# Designing a minibinder against a Spirochaetaceae arsenate reductase

The binder covers a loop that carries a tryptophan and a methionine, flanked by an arginine-bearing helix and a glutamate-bearing one. This surface belongs to a glutaredoxin-family arsenate reductase from Spirochaetaceae, possibly one domain of the protein.

Target sequence: MIPQIIGTKKSAAFRRCLRFCKERGITVQERDLYAQPLQPGELDTIAAGCGGMEALIDTDSKSYRQRGFAWMDYDPREELLEDPGLLRQPLVRCDRGVCLDPGEAELKKLLL

Starting binder, 71 residues: GVRELLGTMHGQGISLYPFFKELRPLQMLARTSPDAKKLFAEVIEEVNIFFAENPKAREEHLAELAAKKAQ

Backbone model:
């Protein structure tokens, strides 16, 4: 399959991943979650592959901090469906697996 | 203010959980009301400062939150 690079355009990590692929001539499917949100079943599948819904949460995100999620109960599935900014990103999916917020070495293993 | 209240509760050995329970309606209103969103974010910023300055209180609160989730 063509690798999917999933995230939001405001994420520097998402943009860096796209640049990594472009500089190396790797054809990818870019997915901006504000333009094409994750479907509930799709999110469930990704969470299962990444260690659960809470593993997908970016606890350093502005959304997480401003919404008080560090200190208060919340439903990670419902919140991720509502606000893509909570997702650890980029989410990289390909034939070889799925990875959250990969470093360069990890990207090379997944995509090269 | 918020930091003074939390400090007083913590110094008296009072759980901080009820403070956050009372915030939940405002948290929900903040999803659709810009005024509520601004107010809630201001309260949470004060909470963030308090827990940064009081790591024992932070650890105790997080432990209580985790215990209640497990129920």

Every structure and outcome here is computed, and no binding has been measured.

The target's loop spans G68 to D75, with R65, Q66 and R67 before it and E78, E79 and E82 after. The binder meets it with helices 2, 3 and 4. Each design makes swaps in the running best, initially the starting binder. Residues belong to the binder unless marked as the target's.

## Design 1

Q: Suppose R31I+F40A were introduced. What would happen to binding?

A: It would probably weaken. On helix 2, R31 forms salt bridges with target E79 and E82; on helix 3, F40 rests against target R67, G68 and M72. Neither replacement keeps a steady contact, and the binder shifts. Losing the charge, the ring or both could be responsible.

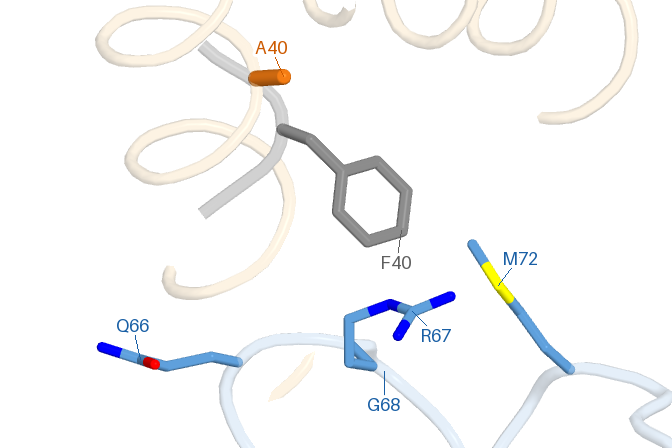
F40A near target R67, G68 and M72, with the old side chain gray, the new one orange and target residues blue. Throughout, dashed lines are the polar contacts of just the one model drawn; the text counts only contacts that most of the models share.

## Design 2

Q: Would L62Y+L65W bind better or worse than the running best?

A: Far worse, by prediction. Both helix 4 leucines touch target W71, and L65 also reaches target M72 and D73. The variant cannot be placed reliably, so crowding by the larger rings is only a guess.

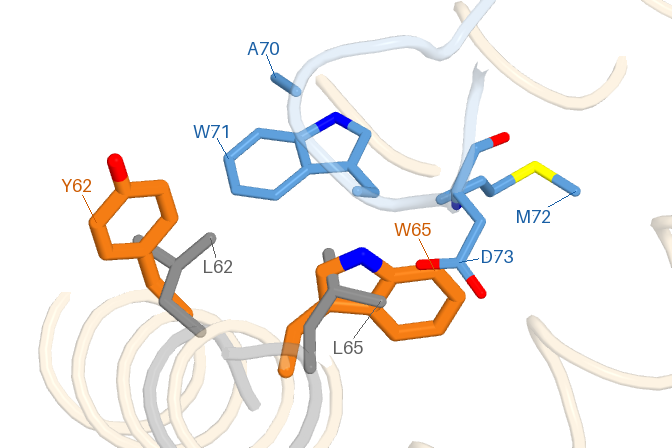
L62Y+L65W beside target W71, M72 and D73.

## Design 3

Q: Does N48E make the binder less effective?

A: No, it is predicted to be about equally effective. On helix 3, N48 hydrogen-bonds to target W71. Glutamate gives up that bond but lies against the tryptophan and pairs with target R65, apparently an even trade. The starting binder stays.

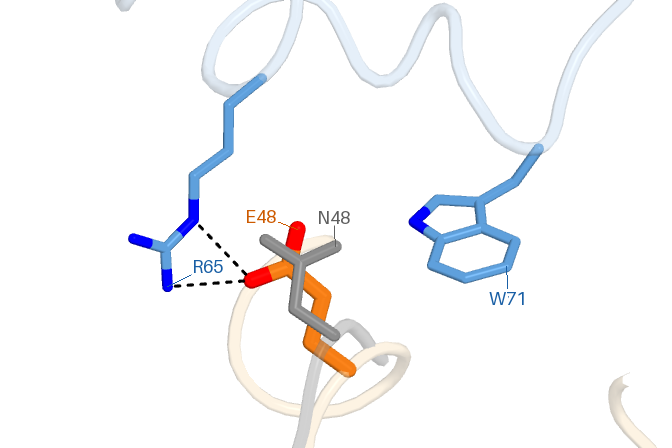
N48E with target R65 and W71.

## Design 4

Q: What would Y17K+R58H do to binding?

A: It would probably weaken greatly, and no dependable pose emerges. Y17 on helix 2 has no steady target contact, while R58 on helix 4 lies against target W71. Histidine may not replace arginine's long flank, but the swap at 17 could also matter.

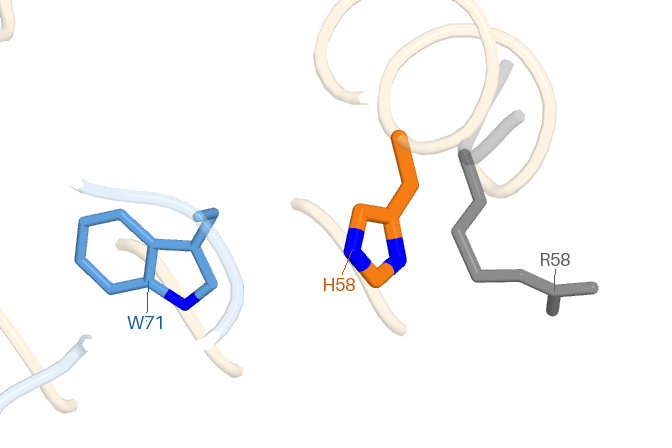
R58H beside target W71.

## Design 5

Q: Would F51L+H61G+L65Y bind better or worse?

A: Much worse, in the model, with no trustworthy placement. F51 on helix 3 and H61 and L65 on helix 4 all touch target W71, and H61 also hydrogen-bonds to its backbone. Remodelling so much of this pocket plausibly ruins the fit.

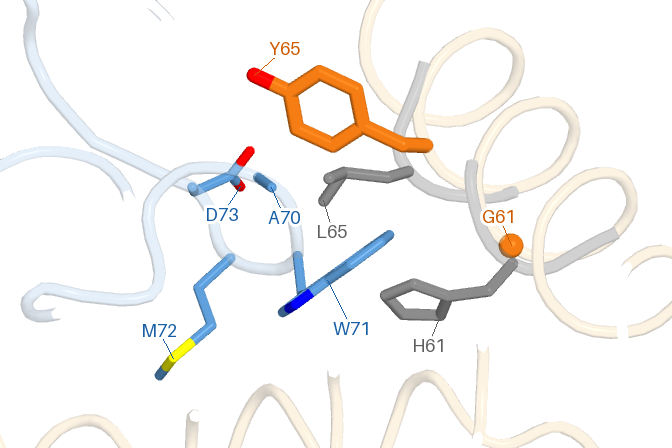
H61G+L65Y laid onto the earlier design's pose, near target W71, M72 and D73.

## Design 6

Q: Does R24L+A66K make the binder less effective?

A: No, predicted binding is about the same. R24 on helix 2 only grazes target M72 and D73, whereas leucine settles against the methionine. Position 66 on helix 4 makes no steady contact either way. The added nonpolar contact brings no net gain, so neither swap is kept.

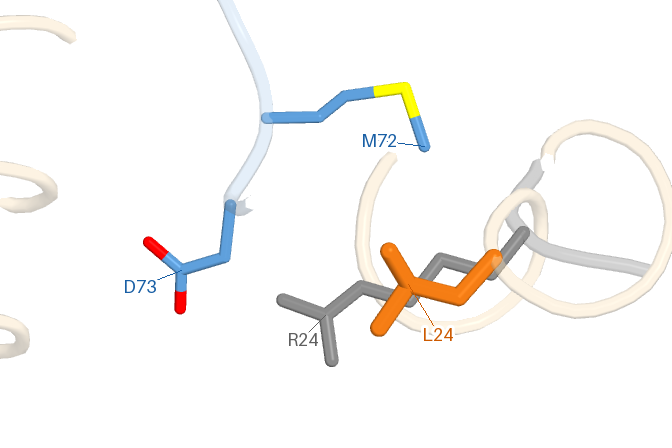
R24L near target M72 and D73.

## Design 7

Q: Suppose we introduce F20Y+R24E+H61Y. What happens to binding?

A: It would probably weaken. F20 on helix 2 sits against target W71 and M72, but tyrosine merely brushes the tryptophan. E24 makes no steady contact, while Y61 preserves the histidine's interactions. A hydroxyl may fit poorly at 20, or an acid may be unwelcome near target D73.

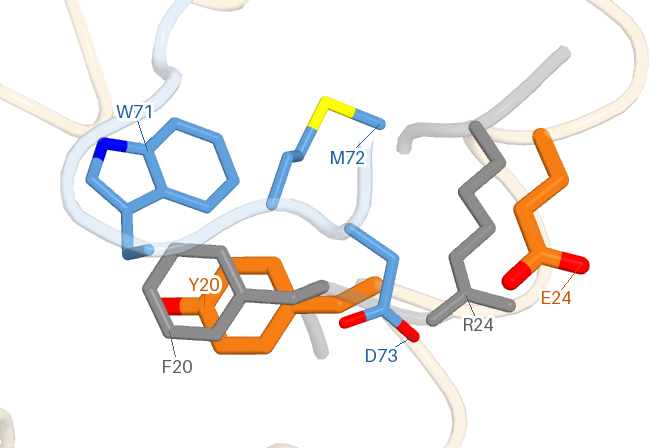
F20Y+R24E near target W71, M72 and D73.

## Design 8

Q: Would L62V bind better or worse than the running best?

A: Neither; the prediction is about the same. Valine touches target W71 as leucine does, suggesting that a smaller nonpolar side chain suffices here. The running best keeps L62.

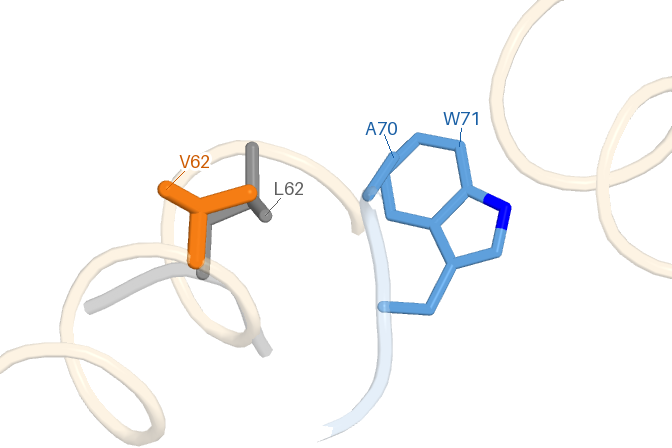
L62V beside target A70 and W71.

## Design 9

Q: Does F51V+R58I make the binder less effective?

A: Yes, according to the prediction. Both replacements still touch target W71, so contact alone does not explain the decline. Shorter, branched side chains may cover the ring less well. Elsewhere, F20 loses target M72.

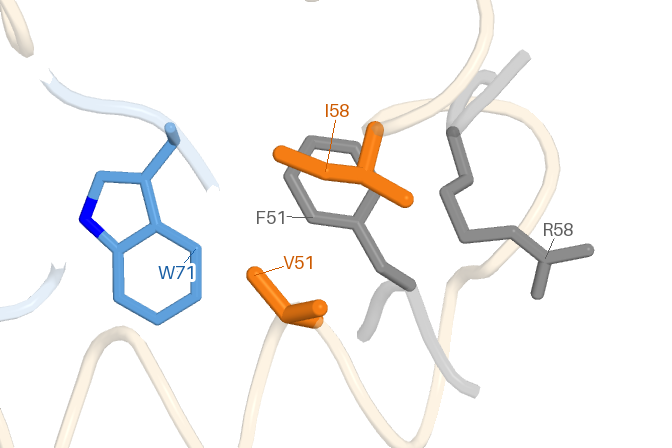
F51V+R58I around target W71.

## Design 10

Q: What would happen to binding with R31H+L65D?

A: Probably little change. H31 replaces the salt bridges to target E79 and E82 with hydrogen bonds and no longer puts a like charge near target R67. D65 abandons leucine's packing and sits near the similarly charged target D73, which K69 now pairs with. Gains and losses may cancel, and the starting binder remains.

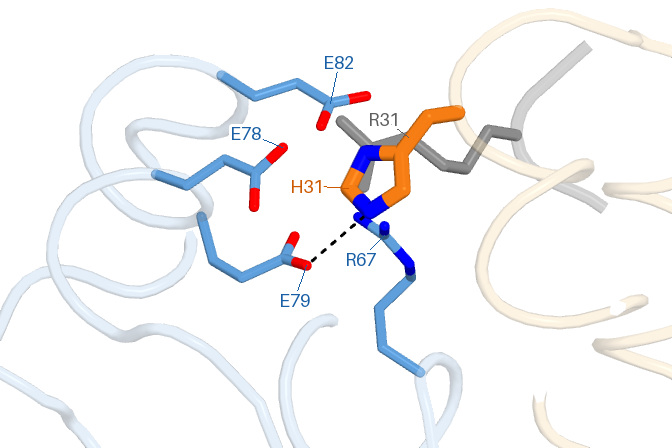
R31H near target R67, E79 and E82.

## Design 11

Q: Would L23A bind better or worse?

A: About the same, as modelled. L23 on helix 2 leans on target M72, which alanine hardly reaches. That contact therefore seems dispensable, though the swap is not kept.

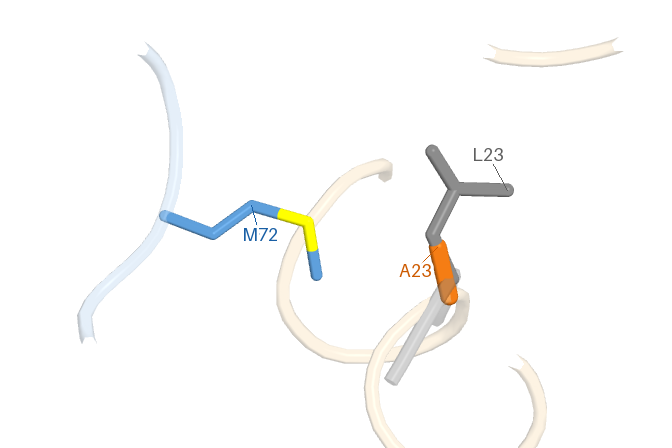
L23A beside target M72.

## Design 12

Q: Does I44W make the binder less effective?

A: Yes, far less by prediction, with no reliable pose. I44 on helix 3 rests on target G68. Glycine lets a neighbor come close to the backbone, probably leaving too little room for tryptophan's rigid double ring.

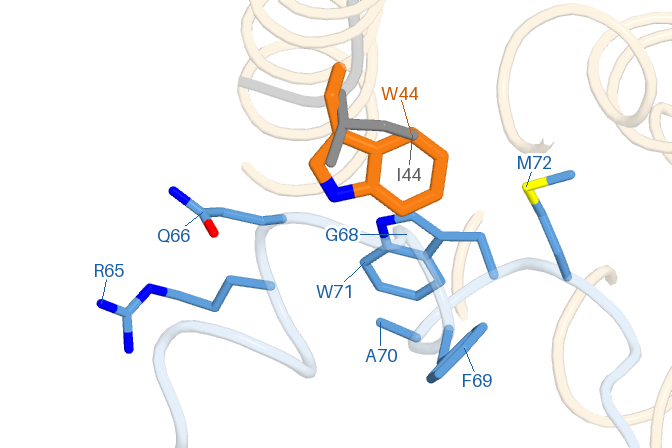
I44W near target Q66, G68 and W71.

## Design 13

Q: Suppose R24Q+H61Y were introduced. What would happen to binding?

A: It would likely improve, and this becomes the running best. Q24 just skims target M72. Y61 keeps the packing and backbone hydrogen bond at target W71, perhaps with a broader ring to offer. N48 gains a bond to target R65's backbone, and K69 pairs with target D73.

Neither swap is isolated. H61Y also appears in design 7, so the accompanying swaps evidently matter.

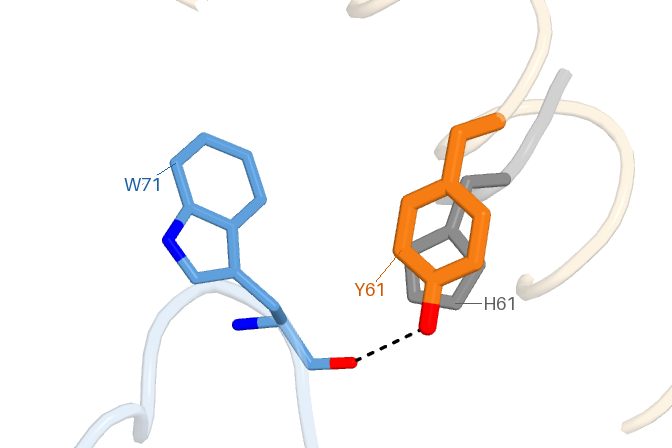
H61Y against target W71.

## Design 14

Q: Would K21Q+I44M+K69R bind better or worse than the running best?

A: Better, by prediction, and all three swaps carry forward. Position 21 on helix 2 has no steady contact before or after. M44 retains packing on target Q66 and G68, and R69 on helix 4 retains the salt bridge to target D73. Q24 now meets target M72, and A41 meets target Q66. Flexible methionine may fit where tryptophan seemingly cannot, but the credit cannot be assigned.

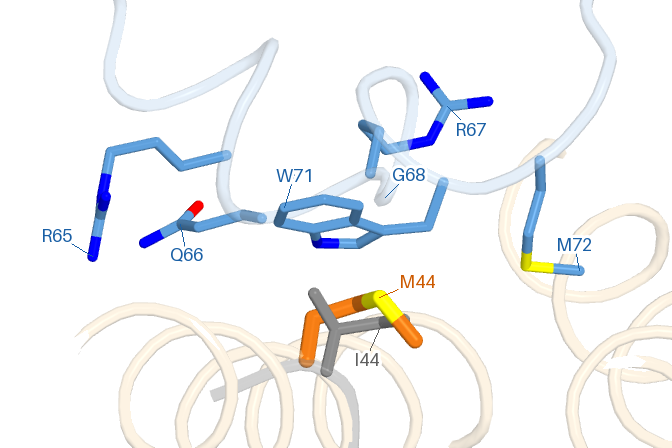
I44M near target Q66 and G68.

## Design 15

Q: Does R31K+Y61L make the binder less effective?

A: Yes, it is predicted to be less effective. Lysine keeps the salt bridges to target E78, E79 and E82, though not arginine's packing on the first. Leucine loses the backbone hydrogen bond and scarcely reaches target W71, making position 61 the likelier cause.

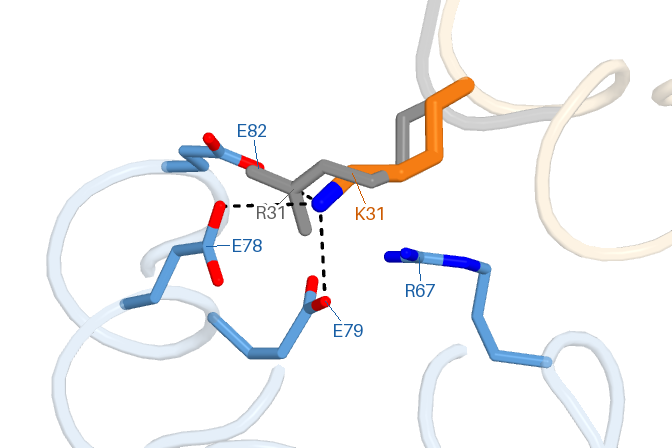
R31K near target E78, E79 and E82.

## Design 16

Q: What would Y61G alone do to binding?

A: It would probably weaken sharply. Tyrosine's hydrogen bond and nearly all its packing on target W71 disappear, and V47 and N48 lose their hold on that residue too. The ring appears to support the whole pocket, although glycine may also loosen helix 4.

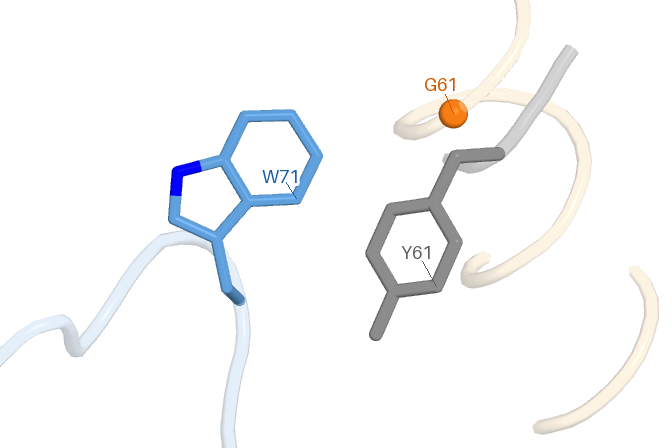
Y61G beside target W71.

## Design 17

Q: Would L23R bind better or worse than the running best?

A: Better, in the prediction, so it becomes the running best. Arginine makes only glancing contact with target M72, where leucine packs. Nearby Q27 gains contact with target F69 and a hydrogen bond to target D73's backbone, while R31 no longer sits close to target R67. Since alanine at 23 changes little, the benefit may come indirectly from arginine's length or charge.

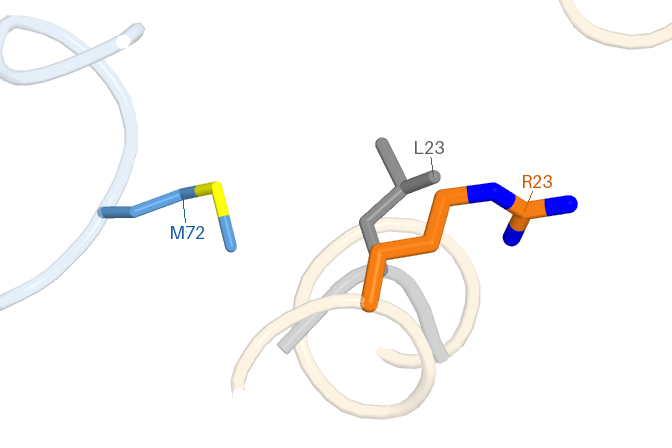
L23R beside target M72.

## Design 18

Q: Does F20I+E45Q+F51L make the binder less effective?

A: Yes, it is expected to be much less effective. I20 keeps target M72 but loses target W71. Q45 on helix 3 drops glutamate's salt bridge to target R65, while L51 still touches the tryptophan. Two rings and a charge pair go together, so their shares are unknown.

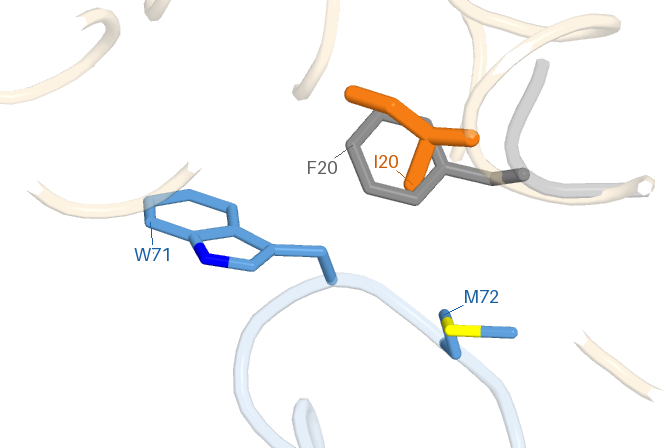
F20I near target W71 and M72.

## Design 19

Q: Suppose Q27R+F40L+N48D were introduced. What would happen to binding?

A: It would probably weaken. R27 gains target Y74 and a salt bridge to target E79, but loses its backbone bond with target R67. L40 no longer reaches target M72. D48 keeps the bond to target W71 but not to target R65's backbone, as fits a side chain with no amide hydrogen to donate. The new contacts apparently fail to repay these losses.

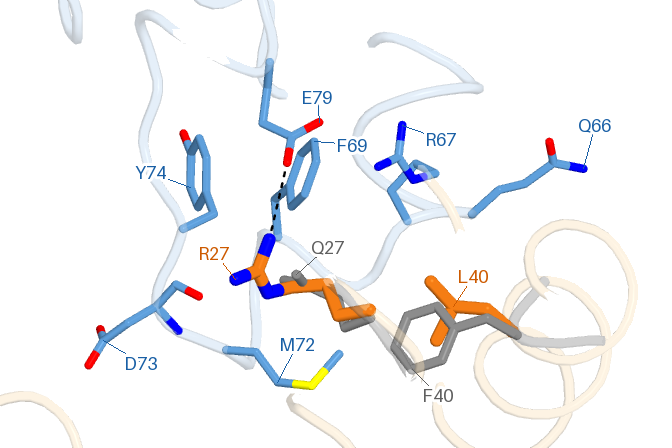
Q27R+F40L near target R67, M72, Y74 and E79.

## What this target wants

The best overall is design 17, carrying K21Q+L23R+R24Q+I44M+H61Y+K69R. It has a confidently modelled interface and is predicted to bind far better than the start.

Final sequence: GVRELLGTMHGQGISLYPFFQERQPLQMLARTSPDAKKLFAEVMEEVNIFFAENPKAREEYLAELAAKRAQ

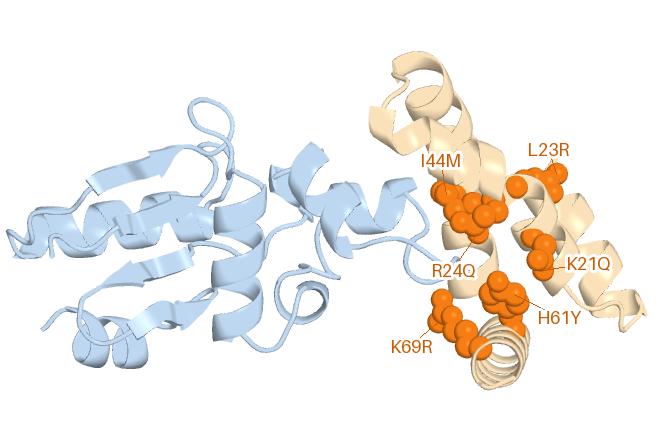
The final complex, with the target pale blue, the binder pale orange and side chains that differ from the start as orange spheres.

The predictions favor enclosing target W71 with F20, V47, F51, R58, Y61, L62 and L65. Position 61 has the clearest case, wanting a ring that also hydrogen-bonds to the target's backbone. Phenylalanine at 20 and 51 and arginine at 58 look worth keeping, though they are changed only in combinations. Position 62 accepts valine.

Beside that pocket, the predictions favor F40 against target R67 and M72, and methionine or isoleucine at 44 over target G68. Around the rim, the best design uses the amides Q24, Q27 and N48 for bonds to the target's backbone, with arginine at 23. It pairs R31 with target E79, E45 with target R65 and R69 with target D73.

The predictions argue against glycine at 61, tryptophan at 44 and, less certainly, large rings at 62 and 65 or smaller side chains in place of the interface phenylalanines. An extra salt bridge or nonpolar contact does not by itself guarantee better predicted binding.